Side-chain replacements in an antibody Fv against SwrAA

The target was the swarming motility protein SwrAA from Bacillus.

Target sequence: MGKKSSTIRKKIFEQLFQEMKKRDNSLHLSNVRVYKGVQFFCIYLANYTEIKHIDEICKIVIEDFFQYLLNNQKQNGMSLSDMKKTISAIQEITNVSSCEHLFDFSLSNLSLWAKLK

Starting Fv, numbered sequentially along each chain: VH: EVQLVESGGDLVKPGGSLKLSCAASGFTFGRYAMSWVRQTPDKRLEWVATIIPGDRFDYYPDTVKGRFTISRDNAKNTLYLQMSSLKSEDTAMYYCTRYIDEGNLFLGGMDYWGQGTSVTVSS VL: NIMMTQSPSSLAVSAGEKVTMNCKSSQSLLNSHLKKNLLAWYQQKPGQSPKLLIYWASTRASGVPDRFTGSGSGTDFTLTISSVQTEDLAVYYCHQNNDSFTQTFGGGTKLEIK

Predicted complex (target, then binder):
Amino acid sequence: MGKKSSTIRKKIFEQLFQEMKKRDNSLHLSNVRVYKGVQFFCIYLANYTEIKHIDEICKIVIEDFFQYLLNNQKQNGMSLSDMKKTISAIQEITNVSSCEHLFDFSLSNLSLWAKLK
Amino acid sequence: EVQLVESGGDLVKPGGSLKLSCAASGFTFGRYAMSWVRQTPDKRLEWVATIIPGDRFDYYPDTVKGRFTISRDNAKNTLYLQMSSLKSEDTAMYYCTRYIDEGNLFLGGMDYWGQGTSVTVSS
Amino acid sequence: NIMMTQSPSSLAVSAGEKVTMNCKSSQSLLNSHLKKNLLAWYQQKPGQSPKLLIYWASTRASGVPDRFTGSGSGTDFTLTISSVQTEDLAVYYCHQNNDSFTQTFGGGTKLEIK
């Protein structure tokens, strides 16, 4: 019973990504690089979390995913710009801002920029 | 330069098994989605399996689901197709392909194809 | 599953002529988010592996001559060769790759040069 079956993981991925597409009110997913990034987030959730529904996604999950992207940059081929755009899109689509914003990429956010070094 | 070289095709009897290999070079193998596509004797192309990078999501048409398994070894830059319960309709040239898109997407086309390896399933 | 139908199944033309071949899908291939039709065209010359010509319905792959043009949207797509060369003798396949991770090829159009 260790890990979820491939069929279950694919179903969870499909459900999450369809919901992300539905909630993309600012058309983030019209950008091919962001589309790839958000799709990768849903694959990440299906493979490495117990999350099954978009409303279960919270601040810590998005932080963990951002750290996962940074740690695996060679393998995922994402530029830092693509990562930032992806994380911003995820935060807006999941409505995590109803709790609080996780990442503000403005130049005035010095603590975030220090983390991105 | 990108190269894909298939091997392991053979003559087998119905119900038999084979494992195909595809040696990849000239690109960062782990970043790309990869597929197997077969060409039957009547020259039709049929998608057989896709594996996306990083994680082990694998996709199949109903014609081979449950019988074929795509896998990859990123340390060896090698793609595999394990075939079991082979049928005469599995007779084809099997091509290893790479998608043009980096990452977890395969929205474009397959920009590199190997030379193929021949599988014949015959009594 | 999305069915892909190509027409004609074969044709023969003289070098220098314009050639048009068609591909129809049973469902729209337009991705409404990306605004791209997820349709590709491949060329397979005798004794060779397929080669990507066109992706996203109309984007030429690297190194593909300008005489090859992809067009169409939704369910109806066209590959046009503006002035056929003798080296264009091949079978041409269309291919869909939707975001549900299923893929389908058309039956092919065989182009012969008189």

All structures and binding effects described here were computed rather than measured, and remain predictions however plausible they seem.

With VH R31N, the predicted affinity of the Fv for the target fell. In CDR-H1, Arg31 had hydrogen-bonded to the backbone of target Lys74 and rested against Gly77. The variant could not be placed reliably, but asparagine was probably too short to reach that backbone. The starting design remained the current lead.

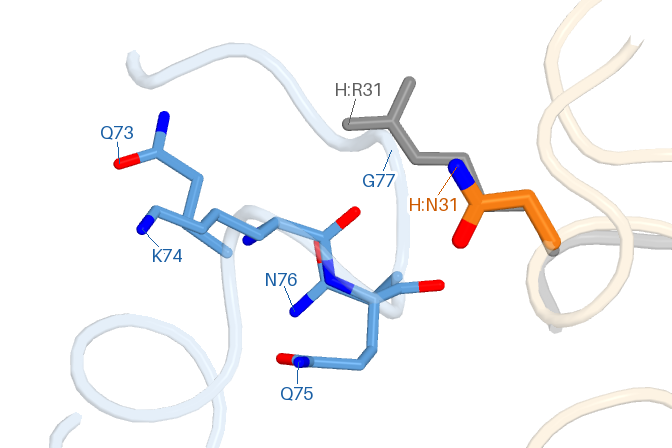
VH R31N, overlaid on the earlier pose near target Lys74 and Gly77, with the old side chain gray, the new one orange and target residues blue. These views use one predicted model apiece and draw its polar contacts as dashes; only those that persist from model to model count as bonds in the text.

As a result of VH I52E/VL L34R, predicted affinity was lost. Ile52 in CDR-H2 had only grazed target Ile43, while Leu34 in CDR-L1 had packed against target Val32 and Tyr35. Both replacements put charges beside hydrophobic groups, where shedding water is costly. With two changes and no dependable pose, neither could be singled out, and both were dropped.

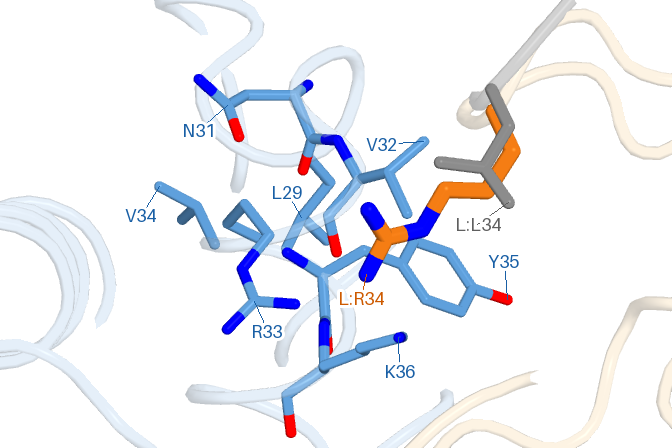
VL L34R, overlaid on the earlier pose beside target Val32 and Tyr35.

Upon VH R31I/D101I, the complex was predicted to form less readily. Isoleucine side chains could supply neither the hydrogen bond from Arg31 to target Lys74 nor the salt bridge from Asp101, in CDR-H3, to target Lys36. Either loss might have mattered, but the variant's placement was uncertain. The current lead was unchanged.

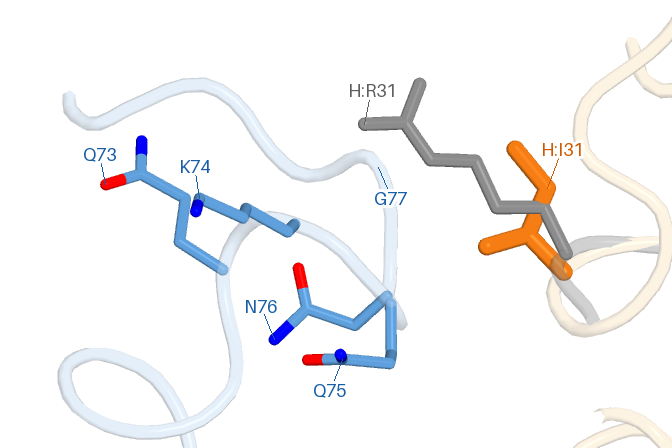
VH R31I, overlaid on the earlier pose near target Lys74 and Gly77.

VH R31Q weakened predicted binding and was discarded. Glutamine is longer than asparagine and also donates hydrogen bonds, yet it too left the pose unresolved. This suggested that the contact with target Lys74 depended on arginine's reach or charge, beyond polarity alone.

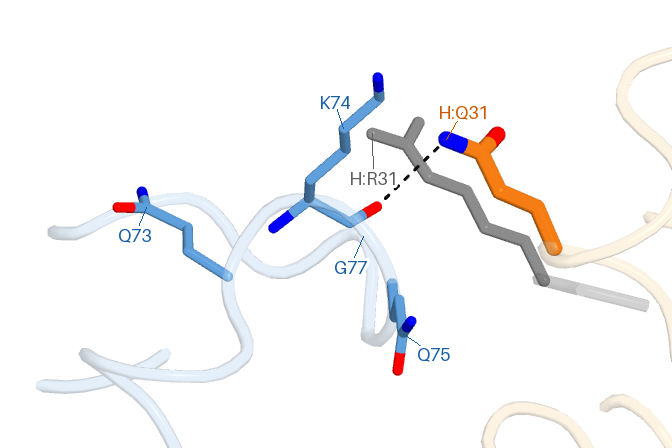
VH R31Q with target Gln73, Lys74, Gln75 and Gly77.

With VL F101L, the computed affinity fell. Phe101 in CDR-L3 had lain against target Phe13. Leucine stayed hydrophobic but lacked the broad, flat face that suits an aromatic neighbor, a possible explanation that no trustworthy pose was available to confirm. Phenylalanine was retained.

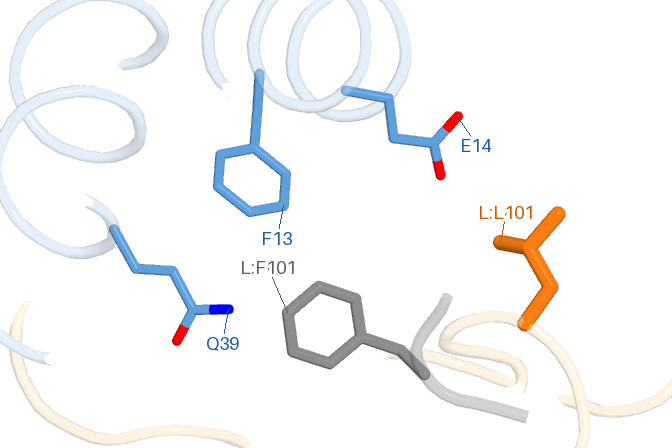
VL F101L, overlaid on the earlier pose near target Phe13, Glu14 and Gln39.

As a result of VL H33N, predicted affinity was gained. His33 in CDR-L1 had packed against target Lys21, Leu29 and Tyr35. Asparagine kept those contacts and added a hydrogen bond to the backbone of Lys21, so its compact amide apparently fitted the site better than the ring. This variant became the current lead.

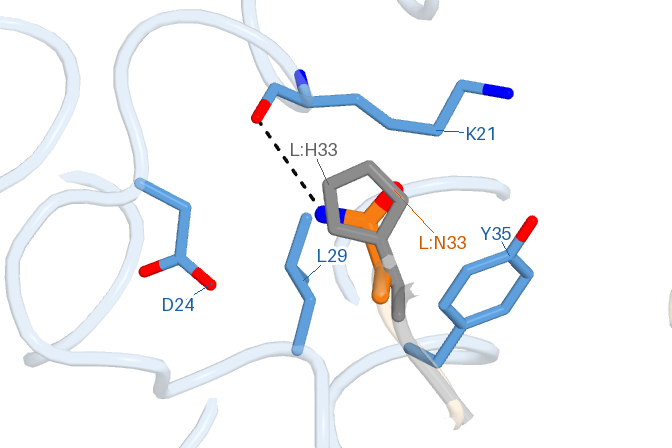
VL H33N among target Lys21, Asp24, Leu29 and Tyr35.

Upon VH R56F, the complex was predicted to form far more readily. Arg56 in CDR-H2 had leaned on target Phe40 and Ile43. Phenylalanine contacted both and extended the packing to target Asn47 and Tyr48. A neutral ring probably covered this largely hydrophobic patch more fully, without the cost of burying a charge. The replacement joined VL H33N in the current lead.

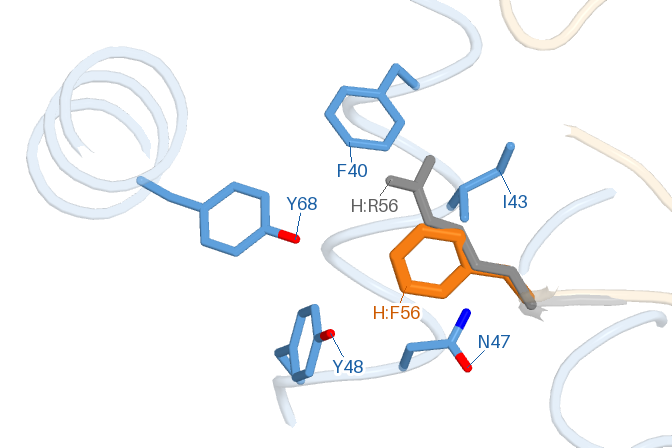
VH R56F with target Phe40, Ile43, Asn47 and Tyr48.

VH R31P weakened modelled binding and was not kept. Proline touched target Gln75 and Gly77 but could not donate the hydrogen bond to Lys74. VH Phe56 also lost contact with target Phe40 and Asn47, suggesting that a change in CDR-H1 could disturb packing in the neighboring loop.

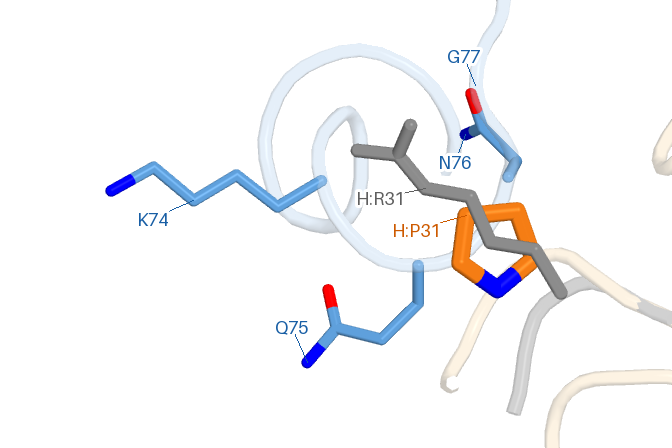
VH R31P beside target Lys74, Gln75, Asn76 and Gly77.

With VH N104Y/L105P, the predicted affinity fell. In CDR-H3, Asn104 had merely brushed target Gln39 and Phe40, whereas tyrosine packed against Phe40 and Asn76. Leu105, however, had contacted target Tyr35, Lys36 and Gln39, and proline only skimmed Gln39. Elsewhere, VH Asp101 gained packing and a salt bridge with target Lys36, and the VH Phe56 backbone hydrogen-bonded to target Arg9. Lost leucine packing or a stiffer loop may have outweighed these additions, though the two effects were not separated from that of the tyrosine. The pair was set aside.

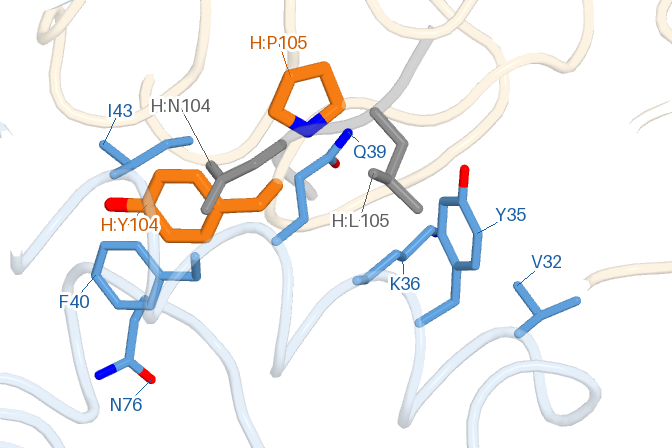
VH N104Y/L105P with target Tyr35, Lys36, Gln39, Phe40 and Asn76.

As a result of VH F56S, a great deal of predicted affinity was lost. Serine hydrogen-bonded to target Asn47 and, through its backbone, to target Arg9, but gave up the ring's packing on Phe40, Ile43, Asn47 and Tyr48. Taken with the arginine comparison, this implied that hydrophobic coverage was worth more here than polar bonds. Phe56 stayed.

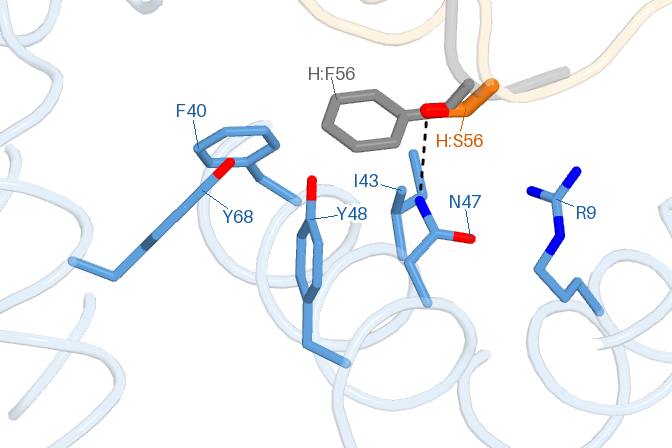
VH F56S near target Arg9, Phe40, Ile43, Asn47 and Tyr48.

Upon VH I100T/VL N31D, the modelled complex formed more readily. Position 100 in CDR-H3 had no lasting target contact with either side chain. In CDR-L1, Asn31 had hydrogen-bonded to target Tyr35; aspartate preserved that bond, packed on the ring and formed a salt bridge with target Lys21. Meanwhile, VH Leu105 gained contact with target Phe13, and VL Asn33 lost its packing on Tyr35. The charge pair was a plausible source of the gain, but neither replacement was tested alone. Both entered the current lead.

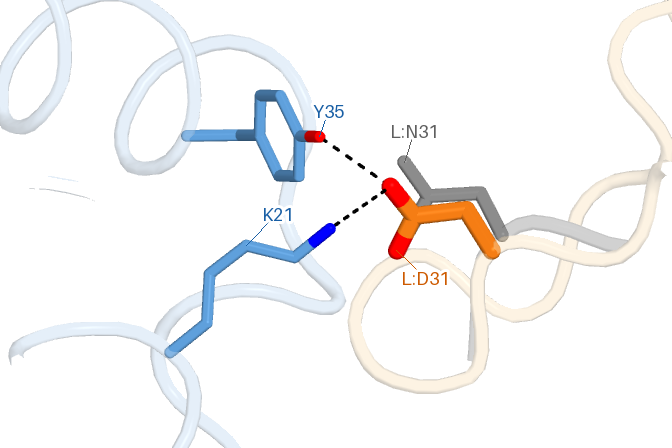
VL N31D with target Lys21 and Tyr35.

VL D31Y greatly weakened predicted binding. Tyrosine lost both the salt bridge to target Lys21 and the hydrogen bond to target Tyr35, which it scarcely touched. VH Leu105 also left target Phe13. A new hydrogen bond from VL Asp99 to Tyr35, and packing of VH Asn104 on target Lys36, did not compensate. The position seemed to suit a small hydrogen-bonding group, and aspartate was kept.

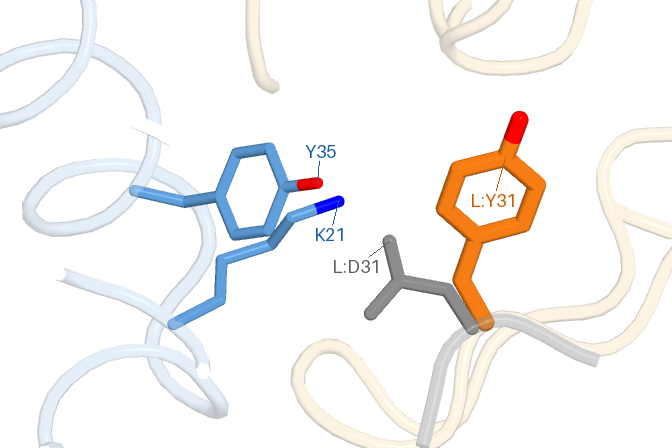
VL D31Y with target Lys21 and Tyr35.

With VH G103Q, the predicted affinity stayed about where it was. Gly103 in CDR-H3 had made only glancing contact with target Lys36. Glutamine packed on target Asn76 and hydrogen-bonded to its backbone, but immobilizing a flexible side chain may have cost as much as that contact returned. The current lead kept its glycine.

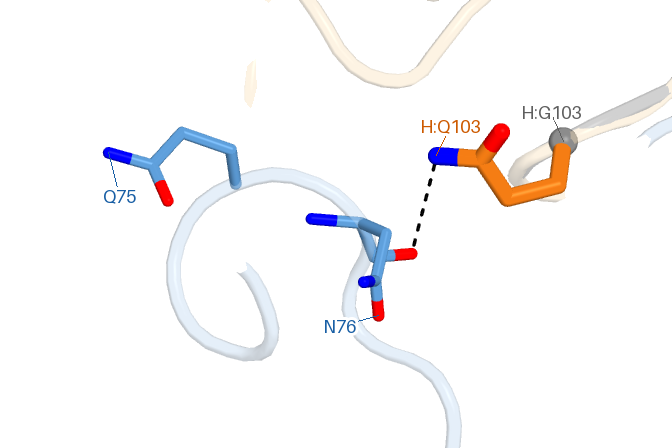
VH G103Q beside target Gln75 and Asn76.

As a result of VL D99Q, predicted affinity was neither appreciably gained nor lost. Asp99 in CDR-L3 had formed a salt bridge with target Lys21 in the starting design, but had no steady contact in the current lead. Glutamine added a hydrogen bond to that lysine, perhaps of little value because VL Asp31 already engaged it. The replacement was not adopted.

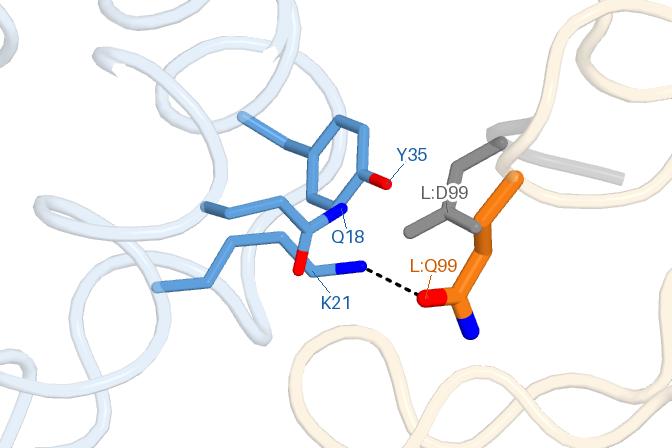
VL D99Q near target Gln18, Lys21 and Tyr35.

Upon VH N104R, the complex was predicted to form less readily. Asn104 had been at the edge of contact with target Lys36, and arginine packed against it. Bringing two positive charges together probably outweighed the extra contact, so asparagine remained.

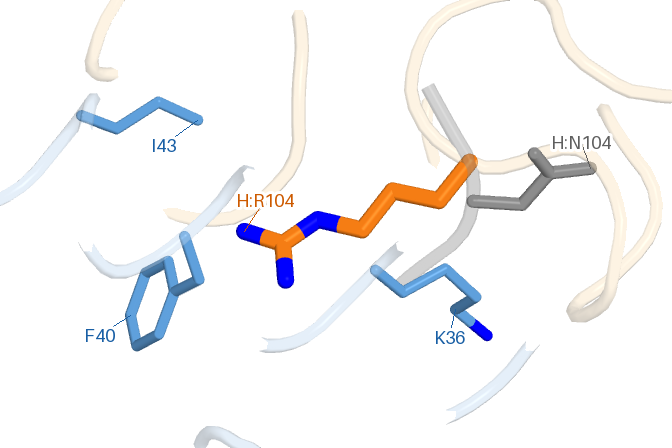
VH N104R near target Lys36, Phe40 and Ile43.

The best design overall carried VH R56F/I100T and VL N31D/H33N. It was predicted to bind far better than the starting Fv, with a confidently modelled interface.

Final sequence: VH: EVQLVESGGDLVKPGGSLKLSCAASGFTFGRYAMSWVRQTPDKRLEWVATIIPGDFFDYYPDTVKGRFTISRDNAKNTLYLQMSSLKSEDTAMYYCTRYTDEGNLFLGGMDYWGQGTSVTVSS VL: NIMMTQSPSSLAVSAGEKVTMNCKSSQSLLDSNLKKNLLAWYQQKPGQSPKLLIYWASTRASGVPDRFTGSGSGTDFTLTISSVQTEDLAVYYCHQNNDSFTQTFGGGTKLEIK

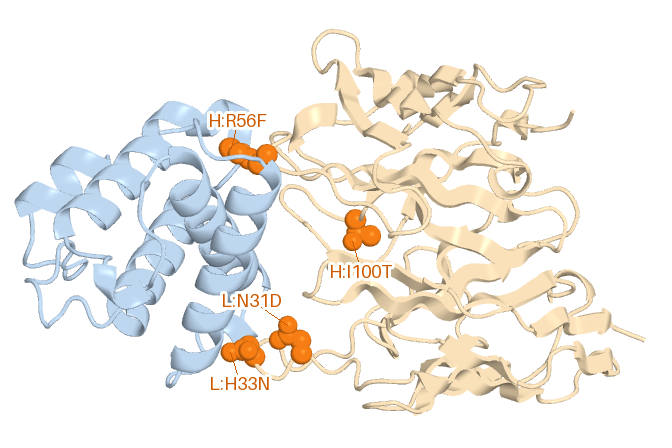
The final complex, with the target pale blue, the Fv pale orange and side chains differing from the start as orange spheres.

The predictions favored hydrophobic coverage of the target's helices, above all by an aromatic ring at VH 56 against Phe40, Ile43 and Tyr48. VH Phe57, VH Leu105 and VL Phe101 gathered around target Phe13, while VH Leu107 and VL Leu34 covered target Tyr35. Among polar contacts, they favored a small acid at VL 31 for target Lys21 and Tyr35, a compact amide at VL 33 for the Lys21 backbone, and arginine at VH 31 for the backbone of target Lys74.

They argued against shortening VH Arg31, giving up the rings at VH 56 or VL 101, placing a bulky aromatic at VL 31, or putting a positive charge at VH 104 beside target Lys36. Added hydrogen bonds brought no predicted benefit at VH 103 or VL 99, and were a poor exchange for hydrophobic packing at VH 56.